User: The target is a putative Crp/Fnr family transcriptional regulator from Rhodomicrobium.

Target sequence: MLDSHIELLRALPIFKGLGEKQLAAILDAGKKVYFEPGQILTRKDVAGDCAFLVLSGSVRCRGFPGMATGSEPIGPGTFIGEMAMLVETVYPLTVEASERVRALALRRARLTRVMQRDPGIARQLADNLLLRLRSFAHDLRNFELLLEQKENAPQTPTRAPTEAELAAQSPAFNAGRTRQFIGEY

Starting minibinder: MSILEIYELVLQKLKRGLHDLKRLKEFIYKFLNDEELVKIVDELIEEVKENAKKREKVLRELEEEEKRR

Model: Every structure and effect discussed here is a computer prediction, not a measurement.

User: With the starting binder as the template, does L32P improve binding, or is it a liability?

Model: It's predicted to be a severe liability. Leu32, in the binder's first helix, rests against the target's Ala122 and Arg123, while proline keeps only Arg123. Proline also lacks the backbone hydrogen that helical hydrogen bonding needs, so it probably disturbs the helix too.

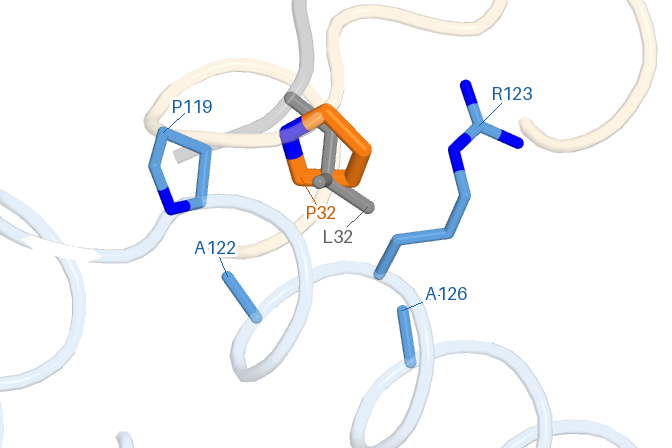
L32P, with the old side chain in gray, the new one in orange, and target residues including Ala122 and Arg123 in blue. Dashes in these pictures mark polar contacts in a single prediction; the text counts only contacts that most of the models share.

User: So if I introduce I6E, does binding go down?

Model: No, predicted binding holds steady. Ile6, early in the first helix, lies against the target's Phe143, which glutamate only grazes. Elsewhere, binder Asp34 settles against target Arg123. The isoleucine's hydrophobic contact seems dispensable, but a neutral change is not carried forward.

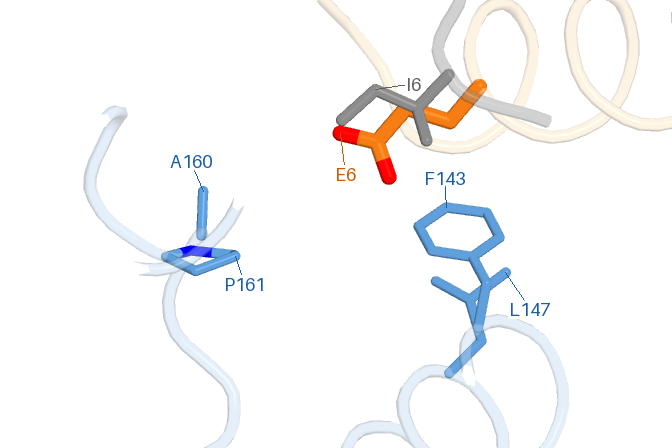
I6E beside target Phe143 and Leu147.

User: Suppose L9F were present. Would this become a poorer binder of the target?

Model: No, it's modelled as about as good as before. This first-helix position trades target Phe64 for Pro65. Binder Met1 also reaches that proline, while binder Leu24 loses target Leu129. It looks like an even exchange of nonpolar contacts.

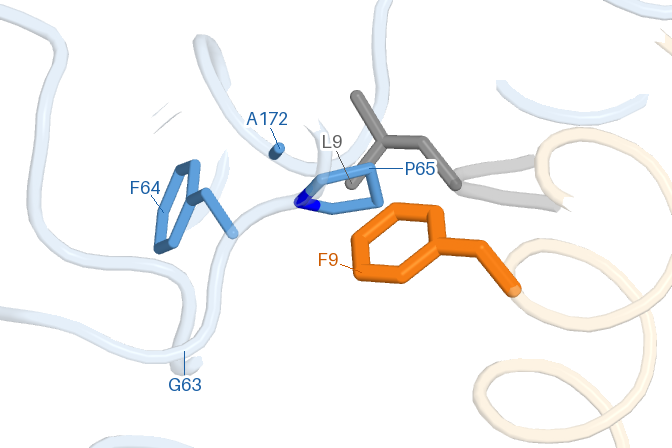
L9F with target Phe64 and Pro65.

User: Should I prioritize L44Y when choosing which binders to make?

Model: No, deprioritize it; predicted binding falls. Leu44, in the binder's second helix, leans on the target's Arg134, and so does tyrosine. The contacts don't explain the loss, though the bulkier ring may be harder to accommodate.

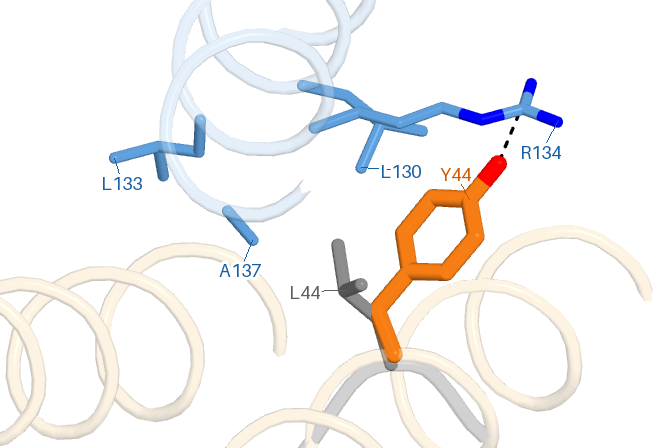
L44Y near target Leu130, Leu133 and Arg134.

User: Does Q12E improve binding, or is it a liability?

Model: Neither; it's predicted to be neutral. Gln12, in the binder's first helix, touches target Pro65. Glutamate instead forms a salt bridge with target Lys44 but sits near the negative Asp45 next to it, so attraction and repulsion may cancel.

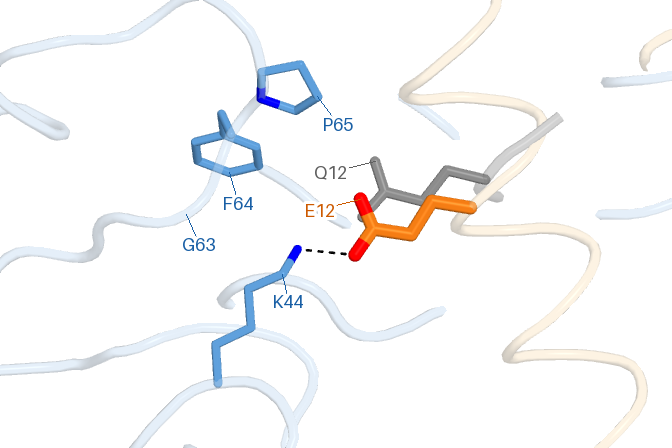
Q12E alongside target Lys44 and Pro65.

User: If I introduce I3L, does binding go down?

Model: No, it's expected to hold steady. Near the start of the binder's first helix, isoleucine and leucine both just brush the target's Leu147, so there is probably little to gain or lose by swapping them.

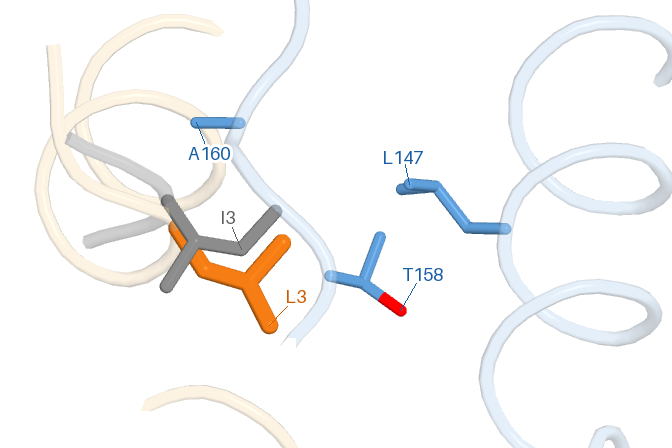
I3L near target Leu147, Thr158 and Ala160.

User: Suppose F31V were present. Would this variant be a poorer binder?

Model: Yes, a much poorer one in the prediction. Phe31, late in the binder's first helix, fits against the target's Thr112, Met115 and Ala122. Valine scarcely reaches Ala122, and binder Leu24 and Phe27 both lose target Ala126. The large ring appears to fill this patch and help seat its neighbours.

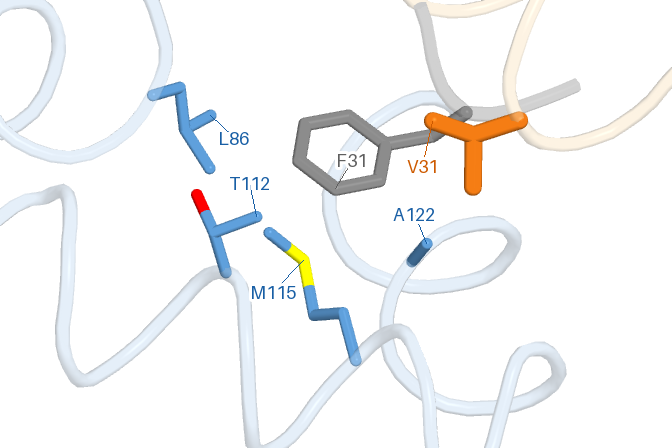
F31V among target Thr112, Met115 and Ala122.

User: Should I prioritize L24V?

Model: No, deprioritize it; computed binding falls. From the binder's first helix, Leu24 meets target Ala126, Leu129 and Leu130. Valine contacts target Met83 and Leu133 instead, and binder Val41 and Leu44 lose their respective partners, Leu130 and Arg134. The shorter side chain may alter how both helices sit, at a cost that new contacts elsewhere don't repay.

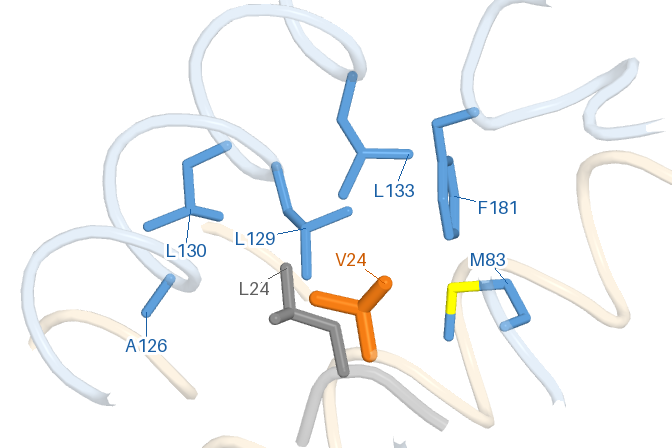
L24V with target Met83, Ala126, Leu129, Leu130 and Leu133.

User: Does R23A help binding, or hurt it?

Model: Neither; the prediction is neutral. Arg23, in the binder's first helix, touches target Val87 and hydrogen-bonds to the backbone of target Glu88. Alanine keeps only Val87. Either the hydrogen bond adds little, or gains elsewhere, such as binder His19 meeting target Thr89, compensate.

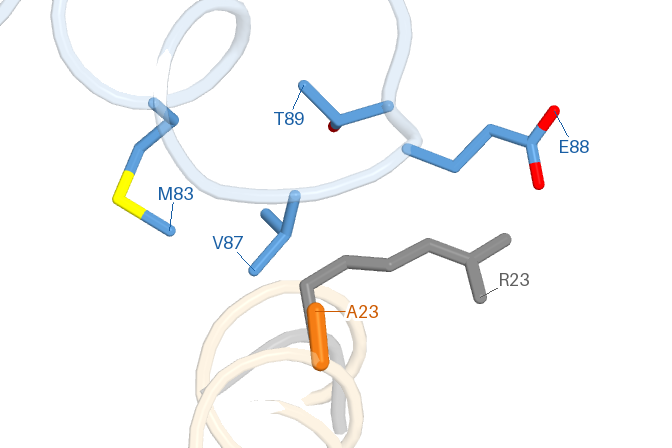
R23A beside target Val87, Glu88 and Thr89.

User: So if I introduce L24N, does binding go down?

Model: Yes, predicted binding drops sharply. The binder can't be placed reliably, so there are no new contacts to read. Asparagine is polar and presumably suits the target's Ala126, Leu129 and Leu130 poorly. Together with L24V, this suggests the site needs both leucine's reach and its hydrophobicity.

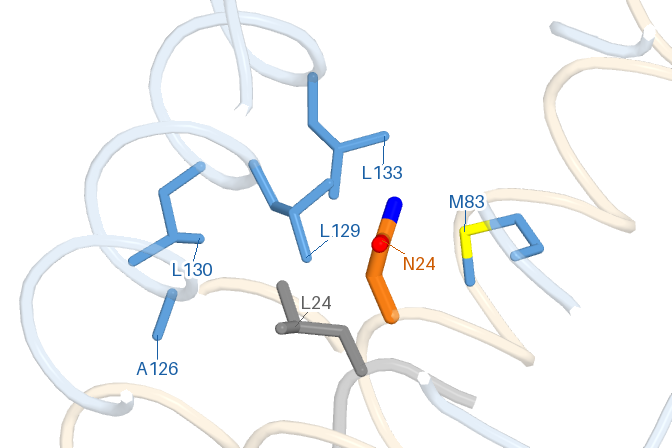
L24N with target Ala126, Leu129 and Leu130.

User: Suppose F27L were present. Would the binder become poorer?

Model: Yes, it's modelled as poorer. Phe27, in the binder's first helix, nestles among target Leu86, Val87, Met115, Ala122 and Ala126. Leucine retains only Leu86. Being hydrophobic is apparently not enough: the broad ring spans loop and helical parts of the target that leucine fails to connect.

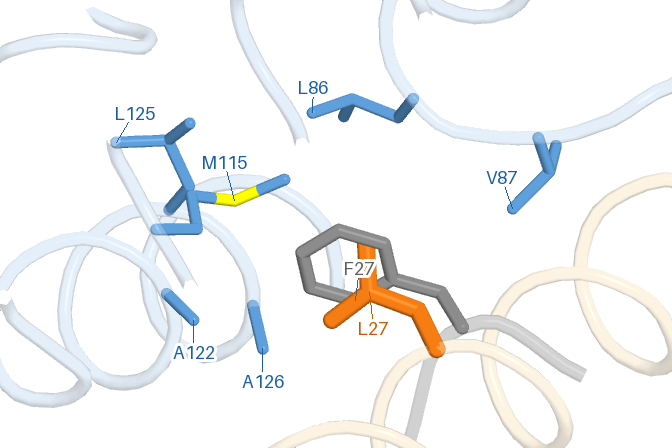
F27L among target Leu86, Val87, Met115, Ala122 and Ala126.

User: Should K13R be a priority when choosing which binders to make?

Model: No particular reason; predicted binding is unchanged. Lys13, in the binder's first helix, contacts target Phe136 and Tyr185, with a hydrogen bond to the latter's backbone. Arginine keeps Phe136 and exchanges Tyr185 for target Phe173. Either long, positive side chain seems to suit these aromatic surroundings.

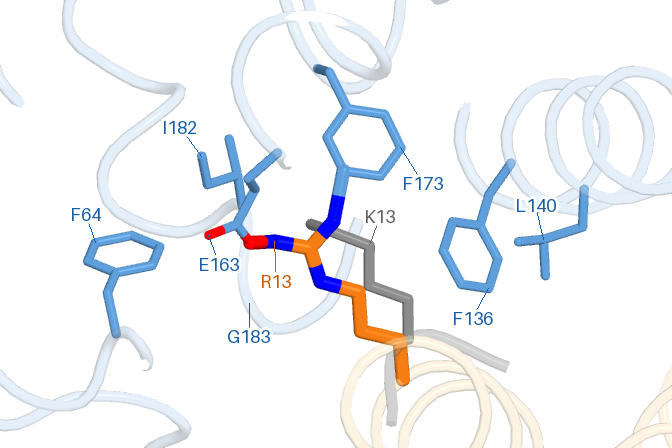
K13R near target Phe136, Leu140 and Phe173.

User: Does R23Q improve binding, or is it a liability?

Model: Neither; it's computed to be neutral. Like alanine, glutamine stays against target Val87 and gives up the hydrogen bond to target Glu88. This time nothing is gained elsewhere, which strengthens the inference that the arginine's charge and hydrogen bond contribute little.

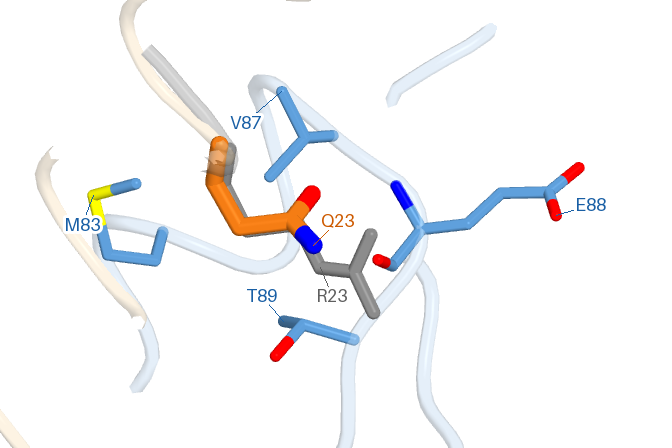
R23Q next to target Val87 and Glu88.

User: And if I introduce R23L, does binding go down?

Model: No, predicted binding goes up. Leucine also gives up the hydrogen bond, but it reaches target Met83 and Thr89 as well as Val87, and binder Phe27 gains target Leu125. Its branched, nonpolar side chain probably covers this surface better than arginine, alanine or glutamine. The R23L variant becomes the template.

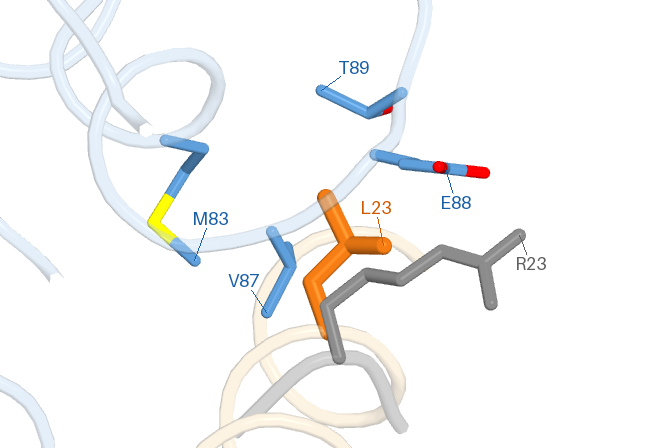
R23L with target Met83, Val87 and Thr89.

User: Suppose F27Y were present in that template. Would it be a poorer binder?

Model: No, it's expected to be about as good. Tyrosine keeps target Leu86, Met115, Ala122 and Ala126, loses Val87 and Leu125, and adds a hydrogen bond to the backbone of Ala122. Set beside F27L, this suggests that the aromatic ring is what matters. The template keeps phenylalanine.

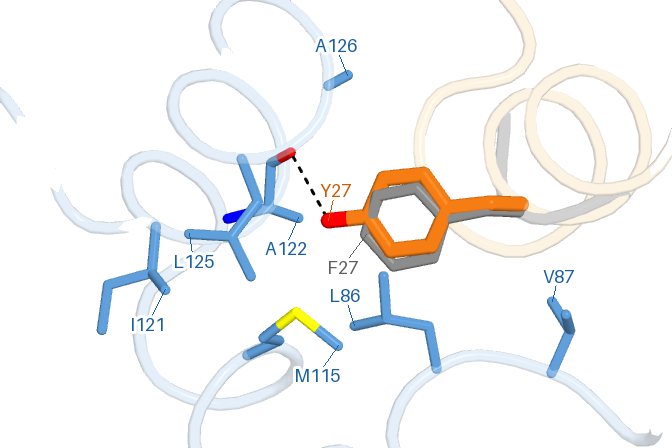
F27Y among target Leu86, Met115, Ala122 and Ala126.

User: Should I prioritize L23F?

Model: No, deprioritize it; predicted binding falls steeply. Binder Leu23 fits against target Met83, Val87 and Thr89, but with phenylalanine no dependable arrangement of the complex emerges. Since small or flexible side chains are tolerated here, the rigid ring may simply be too bulky.

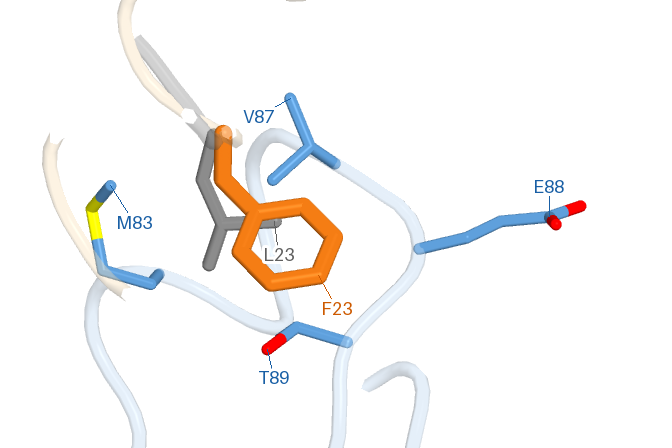
L23F beside target Met83, Val87 and Thr89.

User: Does E26Q improve binding, or is it a liability?

Model: Neither; it's neutral in the prediction. At this first-helix position, glutamate and glutamine both only skim target Val87 and Glu88, so the charge seems unimportant. A salt bridge appears between binder Arg55 and target Glu148, without evident benefit.

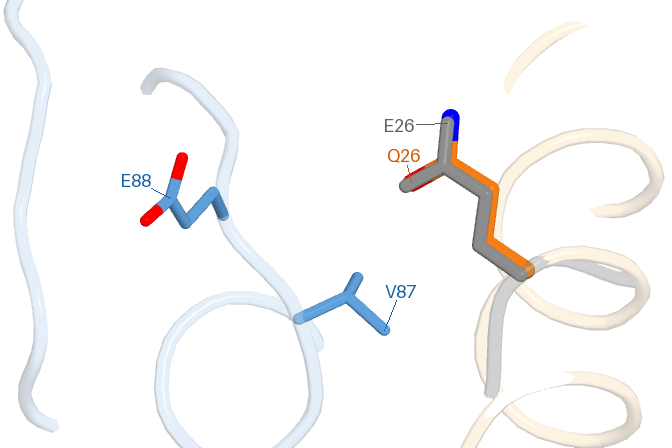
E26Q near target Val87 and Glu88.

User: So if I introduce N51R, does binding go down?

Model: No, it's predicted to go up. Asn51, in the binder's second helix, hardly reaches target Arg141 and Glu144. Arginine forms a salt bridge with Glu144, lies along Arg141 and hydrogen-bonds to the backbone of target Ala137. Binder Ile6, Leu14 and Leu24 also gain contacts, while binder Arg55 loses its hold on Glu144. The longer reach appears to outweigh that loss and the nearby positive charge of Arg141. N51R joins the template.

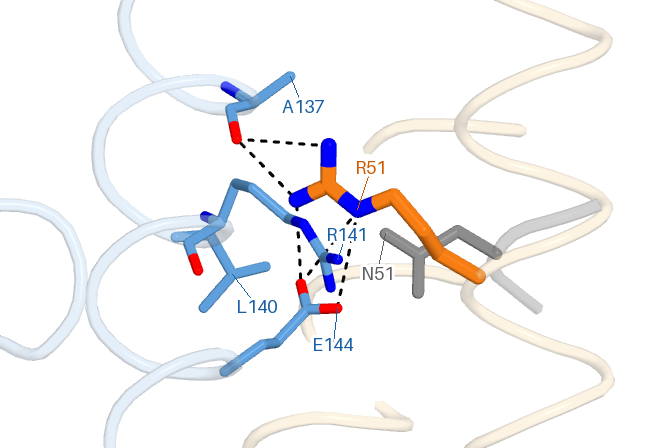
N51R with target Ala137, Arg141 and Glu144.

User: Which design is best overall?

Model: The one carrying R23L and N51R. It is predicted to bind far better than the starting binder, and its interface is modelled with confidence.

Final sequence: MSILEIYELVLQKLKRGLHDLKLLKEFIYKFLNDEELVKIVDELIEEVKERAKKREKVLRELEEEEKRR

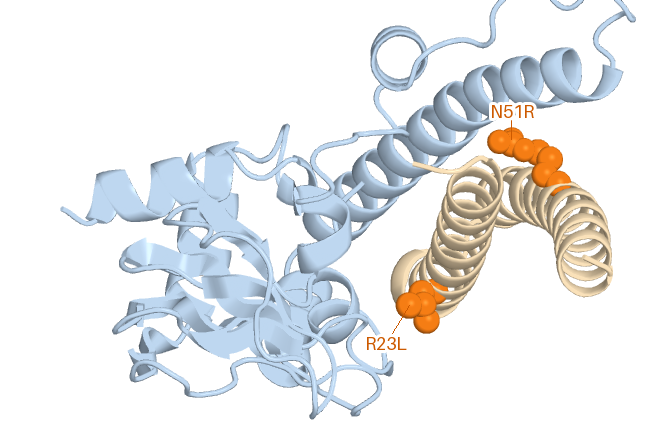
The whole final complex, with the target in pale blue, the binder in pale orange, and the changed side chains, Leu23 and Arg51, as orange spheres.

User: What does this target want from a binder?

Model: The predictions favor a closely fitted hydrophobic face on the binder's first helix. That means leucine at 23 against target Met83, Val87 and Thr89, and leucine at 24 against target Ala126, Leu129 and Leu130. It also means an aromatic ring at 27, either phenylalanine or tyrosine, and phenylalanine at 31, both around target Met115 and Ala122. On the second helix, they favor arginine at 51, long enough to pair with target Glu144.

They disfavor shrinking binder positions 24, 27 or 31, and placing a polar side chain at 24, phenylalanine at 23, tyrosine at 44 or proline at 32. Positions 3, 6, 9, 12, 13 and 26 each tolerate the change tried there, so they look like the places with the most freedom.